# Shaping a minibinder for a nucleotidyl transferase domain protein

The target is a polymerase nucleotidyl transferase domain-containing protein from Actinomycetes.

Target sequence: MERDTRTPSDEMLERVLRAADYRPSLPLADFASQISALAAKRGIERVRVFGSIVRGEDHFDSDIDLLVSPRPHVDLLDLALFAEEVRVMTGFPVDVVADTSDAPRVIDAAREAVGL

Starting minibinder, 94 residues: HHLSLEEIFDRFEAATAGHPDAGLHRAVLRVTVEAIENGQVDPADLLAATRRHYAEVLAAYRARGGPDDPESERFLGALKVAIDFLEAVVASRQ

Co-folded model of the target and the binder:
Amino acid sequence: MERDTRTPSDEMLERVLRAADYRPSLPLADFASQISALAAKRGIERVRVFGSIVRGEDHFDSDIDLLVSPRPHVDLLDLALFAEEVRVMTGFPVDVVADTSDAPRVIDAAREAVGL
Amino acid sequence: HHLSLEEIFDRFEAATAGHPDAGLHRAVLRVTVEAIENGQVDPADLLAATRRHYAEVLAAYRARGGPDDPESERFLGALKVAIDFLEAVVASRQ
């Protein structure tokens, strides 16, 4: 499978990044204002972070977990475009959860979520 | 046997892996999975809504002259991936 095949330079870079404890919290902090600007362009009024990042448990293989407050007309494609833009900017996978329901999983995310 | 949401996701992620827009396709699949797993939407309702959105984007694309709008083509492709994924999810639960 294509994902199981890596060039030697990719493998070397990955080893260096792991050894340096490179993890999602680092570029997230570096790009916080740019991410907020991207969110505003996509109709997202508020971006919060939850999950391993806020618990201090993130590592090289961790995702960026974002809880977002979308305006009423924001749809699935808008959220996906935002997530992909953040992934390209930060280099880490992004999971976007909308805060528009009272589902227990959303409530739990909101309890620990912190502002970007 | 019914495939789990994770198994269906894995198949669609693998299927798009060589596509020029794979990044956006994966993002669409991931957002869709998160919405379903968080109980925010019923998959059949999301499928119906996504089909409506696709139709709206397609109509606007045609009104603007069609093939000269590659960004809209990219969006239509991503919405089609979501539709095909949701069809598989709905089918797996019947």

The site centers on a helical, hydrophobic patch of the target made of Leu76, Leu77, Leu79, Ala80 and Leu81. The binder's second, third and fourth helices gather around it, while polar contacts reach target Asp75, Asp95 and Arg105.

All structures and effects on binding here are a computer model's predictions, presumably reasonable but not measured. Each design makes one or two replacements in the running best, which is at first the starting binder.

## Around the hydrophobic patch

Design 1. Binder Leu46, in the third helix, rests against target Leu76. Does phenylalanine in place of Leu46 improve the modelled fit at the interface?

Result: No, predicted binding is about the same, and the starting binder remains the running best. The variant docks differently, with its Phe46 against target Met12 and Val16, so the tie does not show that a ring suits the original site.

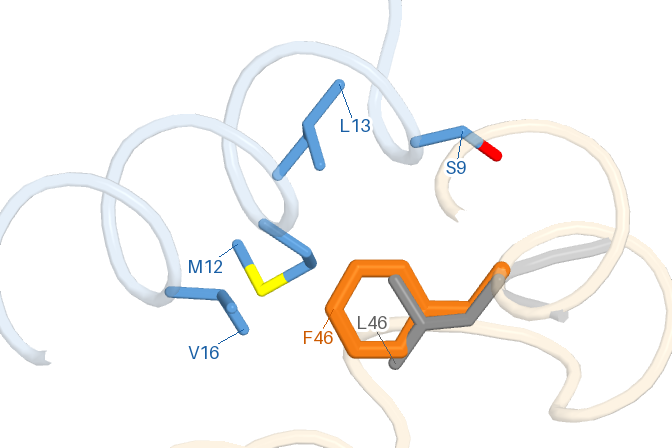
Phenylalanine (orange) in place of Leu46 (gray), with the old binder laid onto the new pose and target Ser9, Met12, Leu13 and Val16 in blue. The close-ups each come from a single predicted structure, whose polar contacts are dashed; a bond that most other predictions lack is treated as absent in the text.

Design 2. Binder Phe75, in the fourth helix, lies against target Leu77 and Leu81. Is the target predicted to be bound less tightly with leucine in place of Phe75?

Result: No, far more tightly in the prediction, and this becomes the running best. The new leucine contacts target Leu81. Elsewhere, binder Ala35 meets target Leu76, and binder Gln40 loses its hydrogen bond to the backbone of target Ala98. A hydrophobic side chain less bulky than the ring may let the helices settle together more comfortably.

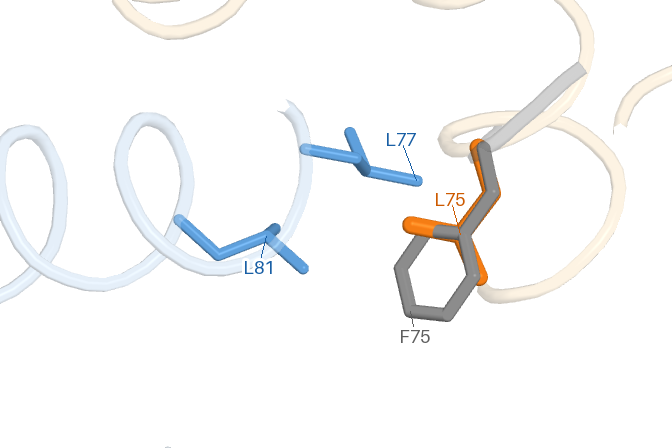
Leucine in place of Phe75, with target Leu77 and Leu81.

Design 3. On the same helix, binder Ala78 only grazes target Leu77. Would leucine in place of Ala78 be a step backward?

Result: Yes, predicted binding worsens greatly, so alanine stays. The model cannot place the variant reliably. There may be too little room for leucine, though no dependable contacts confirm this.

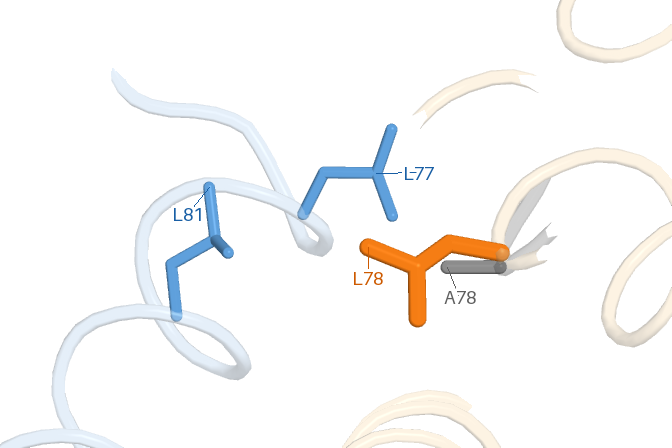
Leucine in place of Ala78, with target Leu77 and Leu81.

Design 4. In the binder's second helix, Gly23 brushes target Glu84 and Arg87, while binder Val28 sits against target Ala80. Will aspartate in place of Gly23 and tyrosine in place of Val28 let the modelled binder engage more strongly?

Result: No, it is predicted to engage far less strongly, and neither is kept. No trustworthy arrangement emerges. Tyrosine could crowd the target helix, or aspartate could repel target Glu84, but the pair leaves the cause open.

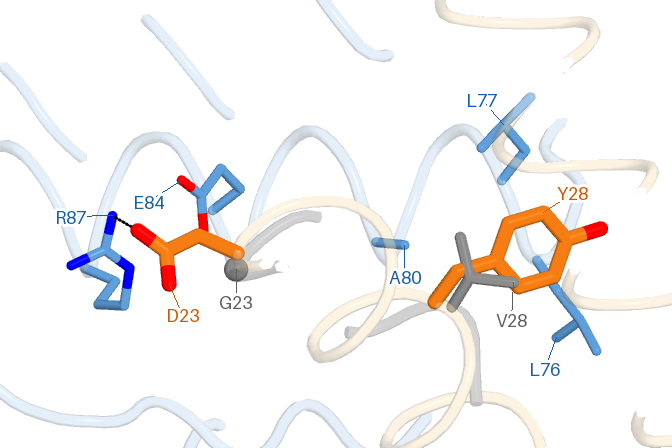
Tyrosine in place of Val28 and aspartate in place of Gly23, with target Leu76, Leu77, Ala80, Glu84 and Arg87.

Design 5. Binder Ala27 touches target Ala80, and binder Arg30 forms a salt bridge with target Asp95. Might a variant with leucine in place of Ala27 and glutamate in place of Arg30 be expected to bind more poorly?

Result: Yes, much poorer binding is expected, and the pair is dropped. Its docking is uncertain. Extra bulk where two alanines meet and a negative charge facing an aspartate are both plausible causes.

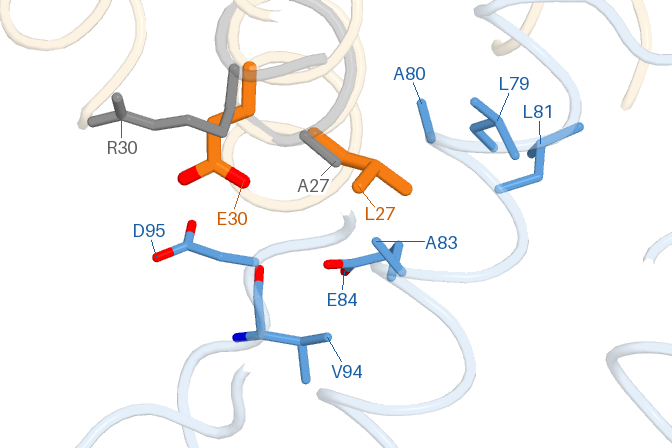
Leucine in place of Ala27 and glutamate in place of Arg30, laid onto the earlier pose, with target Ala80, Glu84 and Asp95.

Design 6. Binder Leu24 nestles against target Ala80, Leu81 and Glu84. Does tyrosine in place of Leu24 improve predicted complementarity?

Result: No, computed binding worsens sharply, so leucine stays. The model finds no convincing placement. Tyrosine's long, flat side chain and polar tip probably fit this surface less well than compact leucine.

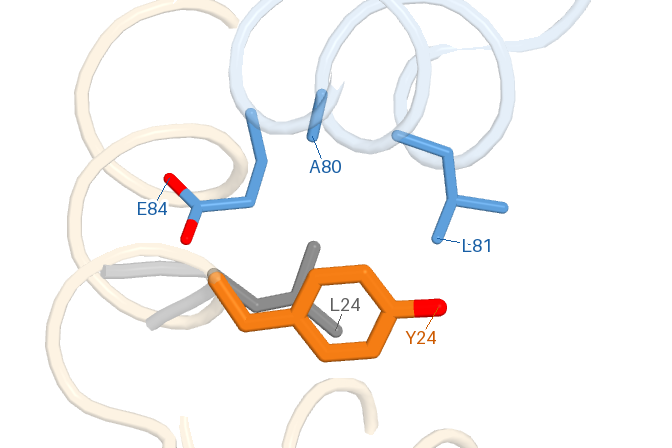
Tyrosine in place of Leu24, laid onto the earlier pose, with target Ala80, Leu81 and Glu84.

## The patch and its outskirts

Design 7. Binder Asn38 makes a backbone hydrogen bond with target Ser101 and touches target Ala103, while binder Leu75 contacts target Leu81. Will the modelled hold be looser with glutamate in place of Asn38 and valine in place of Leu75?

Result: Yes, it is predicted to be far looser, and neither is kept. The glutamate forms a salt bridge with target Arg105, and the valine touches target Leu77. However, binder Leu24, Ala35 and Gln40 lose their respective contacts with target Glu84, Leu76 and Thr100. These losses may outweigh the new salt bridge, whichever replacement causes them.

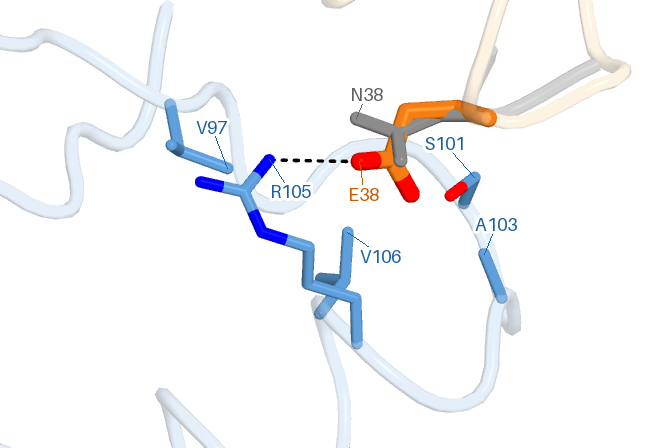
Glutamate in place of Asn38, with target Ser101, Ala103, Arg105 and Val106.

Design 8. Binder Gly23 skims target Glu84 and Arg87, and binder Leu24 covers target Ala80, Leu81 and Glu84. Would alanine in place of both Gly23 and Leu24 set the binder back?

Result: Yes, predicted binding is much worse, and the running best stands. The complex has no dependable geometry. Shortening the leucine probably removes useful hydrophobic contact, although the added methyl at position 23 could also matter.

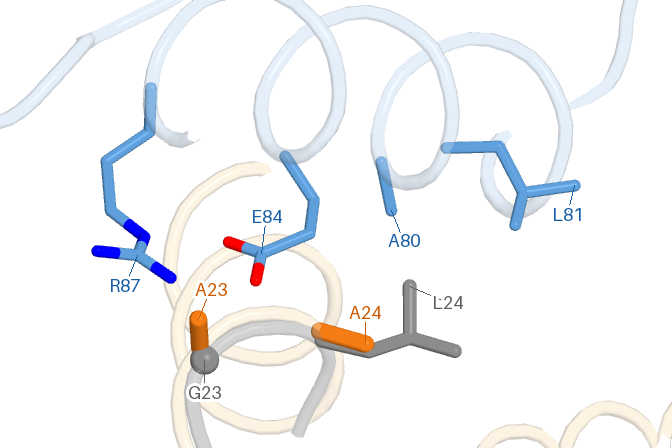
Alanine in place of both Gly23 and Leu24, laid onto the earlier pose, with target Ala80, Leu81, Glu84 and Arg87.

Design 9. Gln40, in a binder loop, hydrogen bonds to target Thr100 and leans on target Ser101. Binder Arg74 just reaches target Leu81 and Glu84. Will tyrosine in place of Gln40 and methionine in place of Arg74 strengthen predicted engagement?

Result: No, it is computed to be far weaker, and both are discarded. The binder's position is unresolved. Losing the glutamine's hydrogen bond, or the positive charge near target Glu84, might contribute.

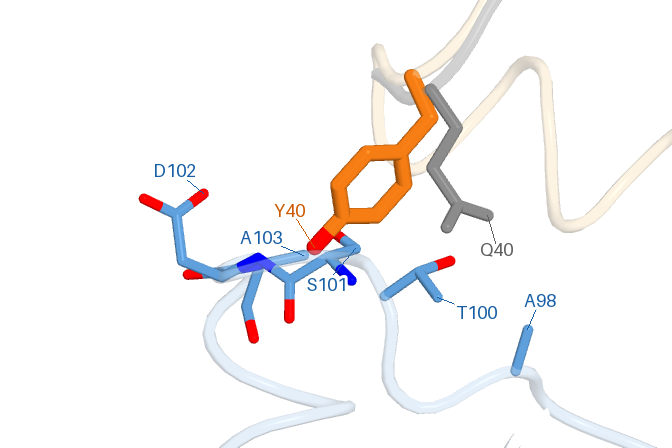
Tyrosine in place of Gln40, laid onto the earlier pose, with target Ala98, Thr100 and Ser101.

Design 10. Binder Glu73, in the fourth helix, has no consistent contact with the target. Might arginine in place of Glu73 be expected to weaken binding?

Result: Yes, much weaker binding is expected, so glutamate stays. The variant cannot be docked with confidence, and interface contacts do not explain why. The charge reversal might disturb the binder's own helices.

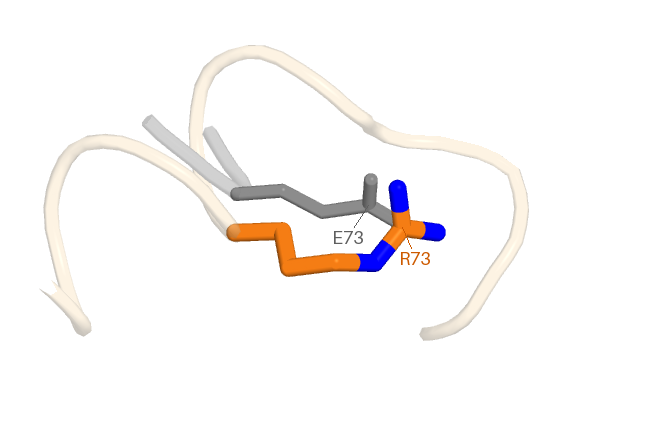
Arginine in place of Glu73, with no target residue near enough to draw.

## The polar rim and the second helix

Design 11. Binder His53, in the third helix, hydrogen bonds to target Asp75 and touches target Leu77. Binder Leu29 makes no lasting target contact. Do isoleucine in place of Leu29 and arginine in place of His53 improve modelled complementarity?

Result: Yes, predicted binding improves, and both enter the running best. The arginine lies along target Asp75 and Leu77 and forms salt bridges with target Asp75 and Asp78. The isoleucine still has no regular partner on the target, and binder Ala35 and Asn38 lose touch with target Leu76 and Ala103, respectively. Charge pairing is the likelier source of the gain, but it is not tested alone.

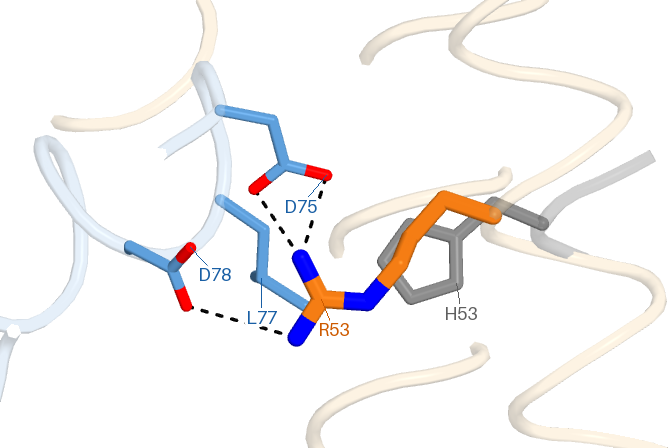
Arginine in place of His53, with target Asp75, Leu77 and Asp78.

Design 12. Binder Gln40 now only brushes target Ser101, while binder Arg53 engages target Asp75, Leu77 and Asp78. Is the target predicted to be held less tightly with glutamate in place of Gln40 and alanine in place of Arg53?

Result: Yes, far less tightly in the model, and neither is kept. The binder docks differently: the glutamate touches target Met12 and pairs with target Arg15, and the alanine meets target Leu13. Losing the arginine's salt bridges may release the original arrangement, though the new acid may share the blame.

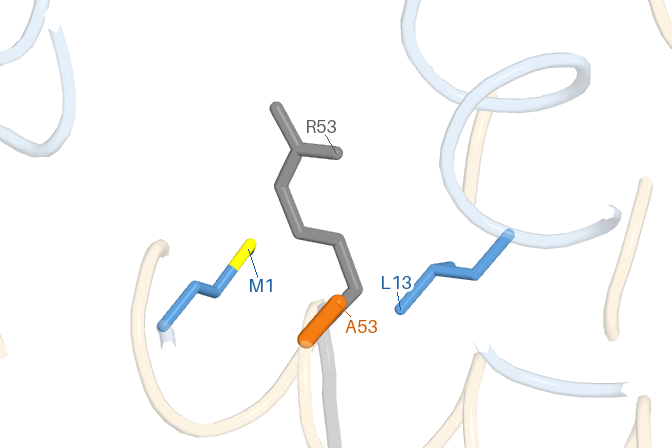
Alanine in place of Arg53, with the old binder laid onto the new pose beside target Met1 and Leu13.

Design 13. Binder Ala27 sits on target Ala80. Binder Asn38 has its backbone hydrogen bond with target Ser101 and now touches target Val106. Would glycine in place of Ala27 and aspartate in place of Asn38 be a step backward?

Result: Yes, predicted binding falls steeply, and the running best is unchanged. No reliable complex appears. Glycine removes a contacting methyl and tends to loosen helices, while aspartate adds charge near a hydrophobic residue. Either could be responsible.

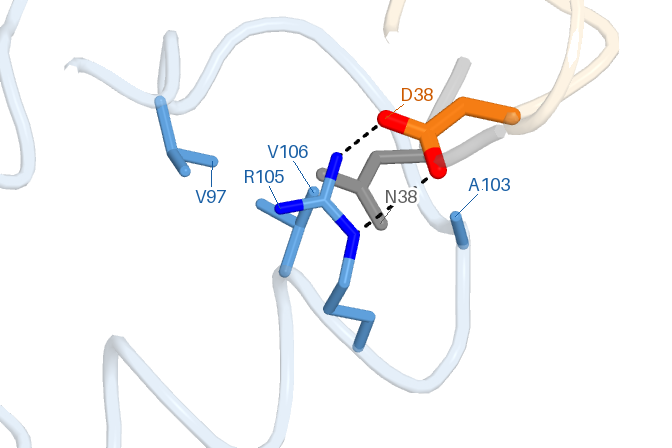
Aspartate in place of Asn38, with target Val97, Ala103, Arg105 and Val106.

Design 14. Binder Ala27 offers only a methyl group to target Ala80. Will glutamate in place of Ala27 let the modelled binder engage more strongly?

Result: No, far less strongly by prediction, so alanine stays. The glutamate touches target Ala80, Ala83 and Glu84, bringing two negative charges together. The binder shifts, and its Asn38 loses the backbone hydrogen bond with target Ser101. Bulk and repulsion probably both count against this replacement.

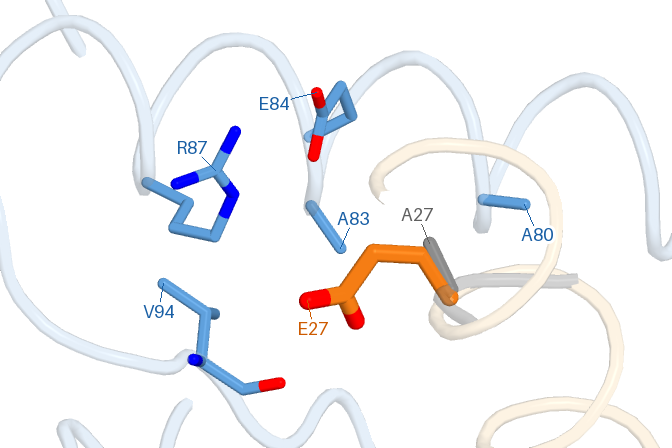
Glutamate in place of Ala27, with target Ala80, Ala83, Glu84 and Arg87.

Design 15. Binder Leu24 contacts target Ala80, Leu81 and Glu84, while binder Glu34 lies near the similarly charged target Asp95. Might arginine in place of Leu24 and phenylalanine in place of Glu34 be expected to give poorer binding?

Result: Yes, far poorer binding is expected, and both are dropped. The binder shifts, with the arginine retaining only target Leu81 and the phenylalanine lying against target Arg105. Binder Asn38 leaves target Val106. Lost hydrophobic contact may outweigh any relief from repulsion, though the two effects cannot be separated.

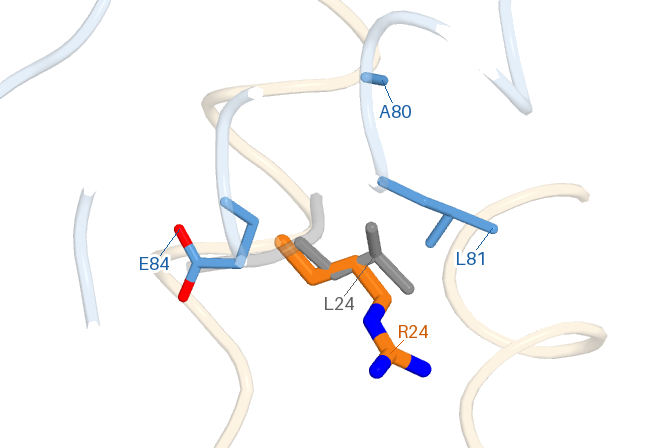
Arginine in place of Leu24, with target Ala80, Leu81 and Glu84.

Design 16. Binder Ile29 has no consistent target contact, and binder Glu34 still faces target Asp95. Do leucine in place of Ile29 and asparagine in place of Glu34 improve the modelled fit?

Result: Yes, predicted binding improves, making this the running best. The asparagine hydrogen bonds to target Asp95 and the backbone of target Val96, although binder Arg30 loses its salt bridge with that aspartate. A neutral amide plausibly suits this target strand better than an acid does. The return to leucine at position 29 may also contribute.

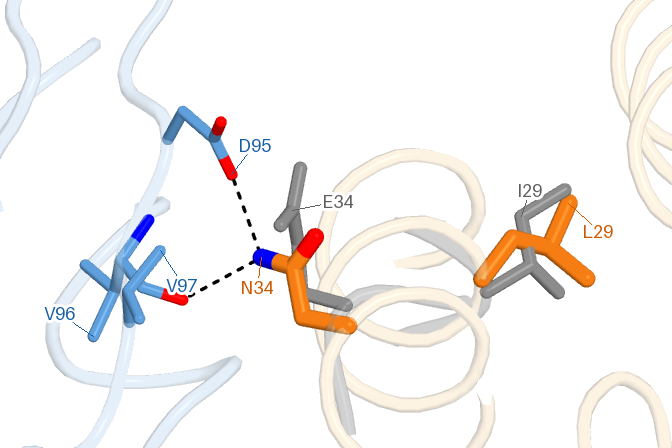
Asparagine in place of Glu34 and leucine in place of Ile29, with target Asp95, Val96 and Val97.

Design 17. Binder Ala22 lightly touches target Glu2, and binder Arg53 bridges target Asp75 and Asp78 while resting on target Leu77. Will predicted binding be less tight with asparagine in place of Ala22 and lysine in place of Arg53?

Result: No, it is predicted to be about equally tight, and the running best is retained. The asparagine finds no stable target partner, and the lysine keeps only the salt bridge with target Asp75. Positive charge may therefore matter more here than arginine's exact shape.

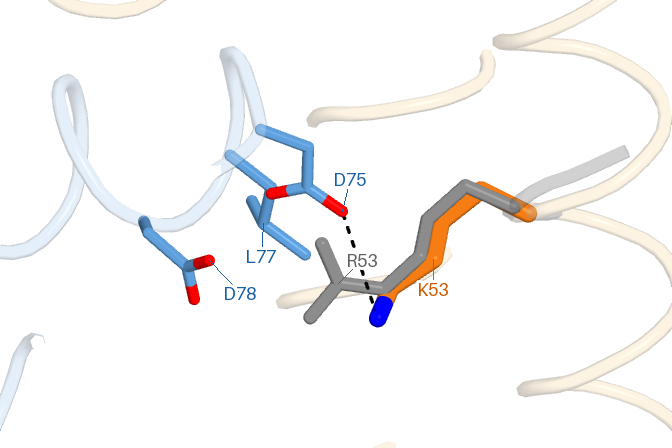
Lysine in place of Arg53, with target Asp75, Leu77 and Asp78.

## The whole interface

Design 16 is the best overall and is predicted to bind far better than the start. It carries asparagine in place of Glu34, arginine in place of His53 and leucine in place of Phe75, and its interface is modelled with confidence.

Final sequence: HHLSLEEIFDRFEAATAGHPDAGLHRAVLRVTVNAIENGQVDPADLLAATRRRYAEVLAAYRARGGPDDPESERLLGALKVAIDFLEAVVASRQ

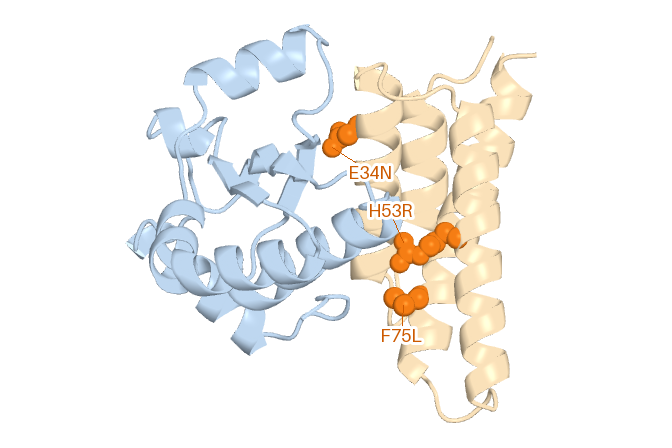
The final complex, with the target pale blue, the binder pale orange and side chains that differ from the start as orange spheres.

The predictions favor a close, aliphatic fit over the target's hydrophobic helix. Binder Leu24, Ala27, Val28 and Val31 surround target Ala80, while binder Leu46, Leu75 and Leu79 cover target Leu76, Leu77 and Leu81. Single replacements give the clearest guidance: leucine over an aromatic ring at binder positions 24 and 75, alanine over glutamate at 27, and alanine over leucine at 78.

At the rim, where the evidence comes from paired replacements, they favor a long, positive side chain at binder position 53 facing target Asp75, and a neutral amide at binder position 34 facing target Asp95. They also support keeping binder Asn38 and Gln40 by the target loop that holds Thr100 and Ser101.

The predictions argue against crowding the central patch, trimming away its hydrophobic contacts, or placing acids beside target Glu84 and Asp95. They also disfavor reversing the charge of binder Glu73, even though it has no steady contact with the target.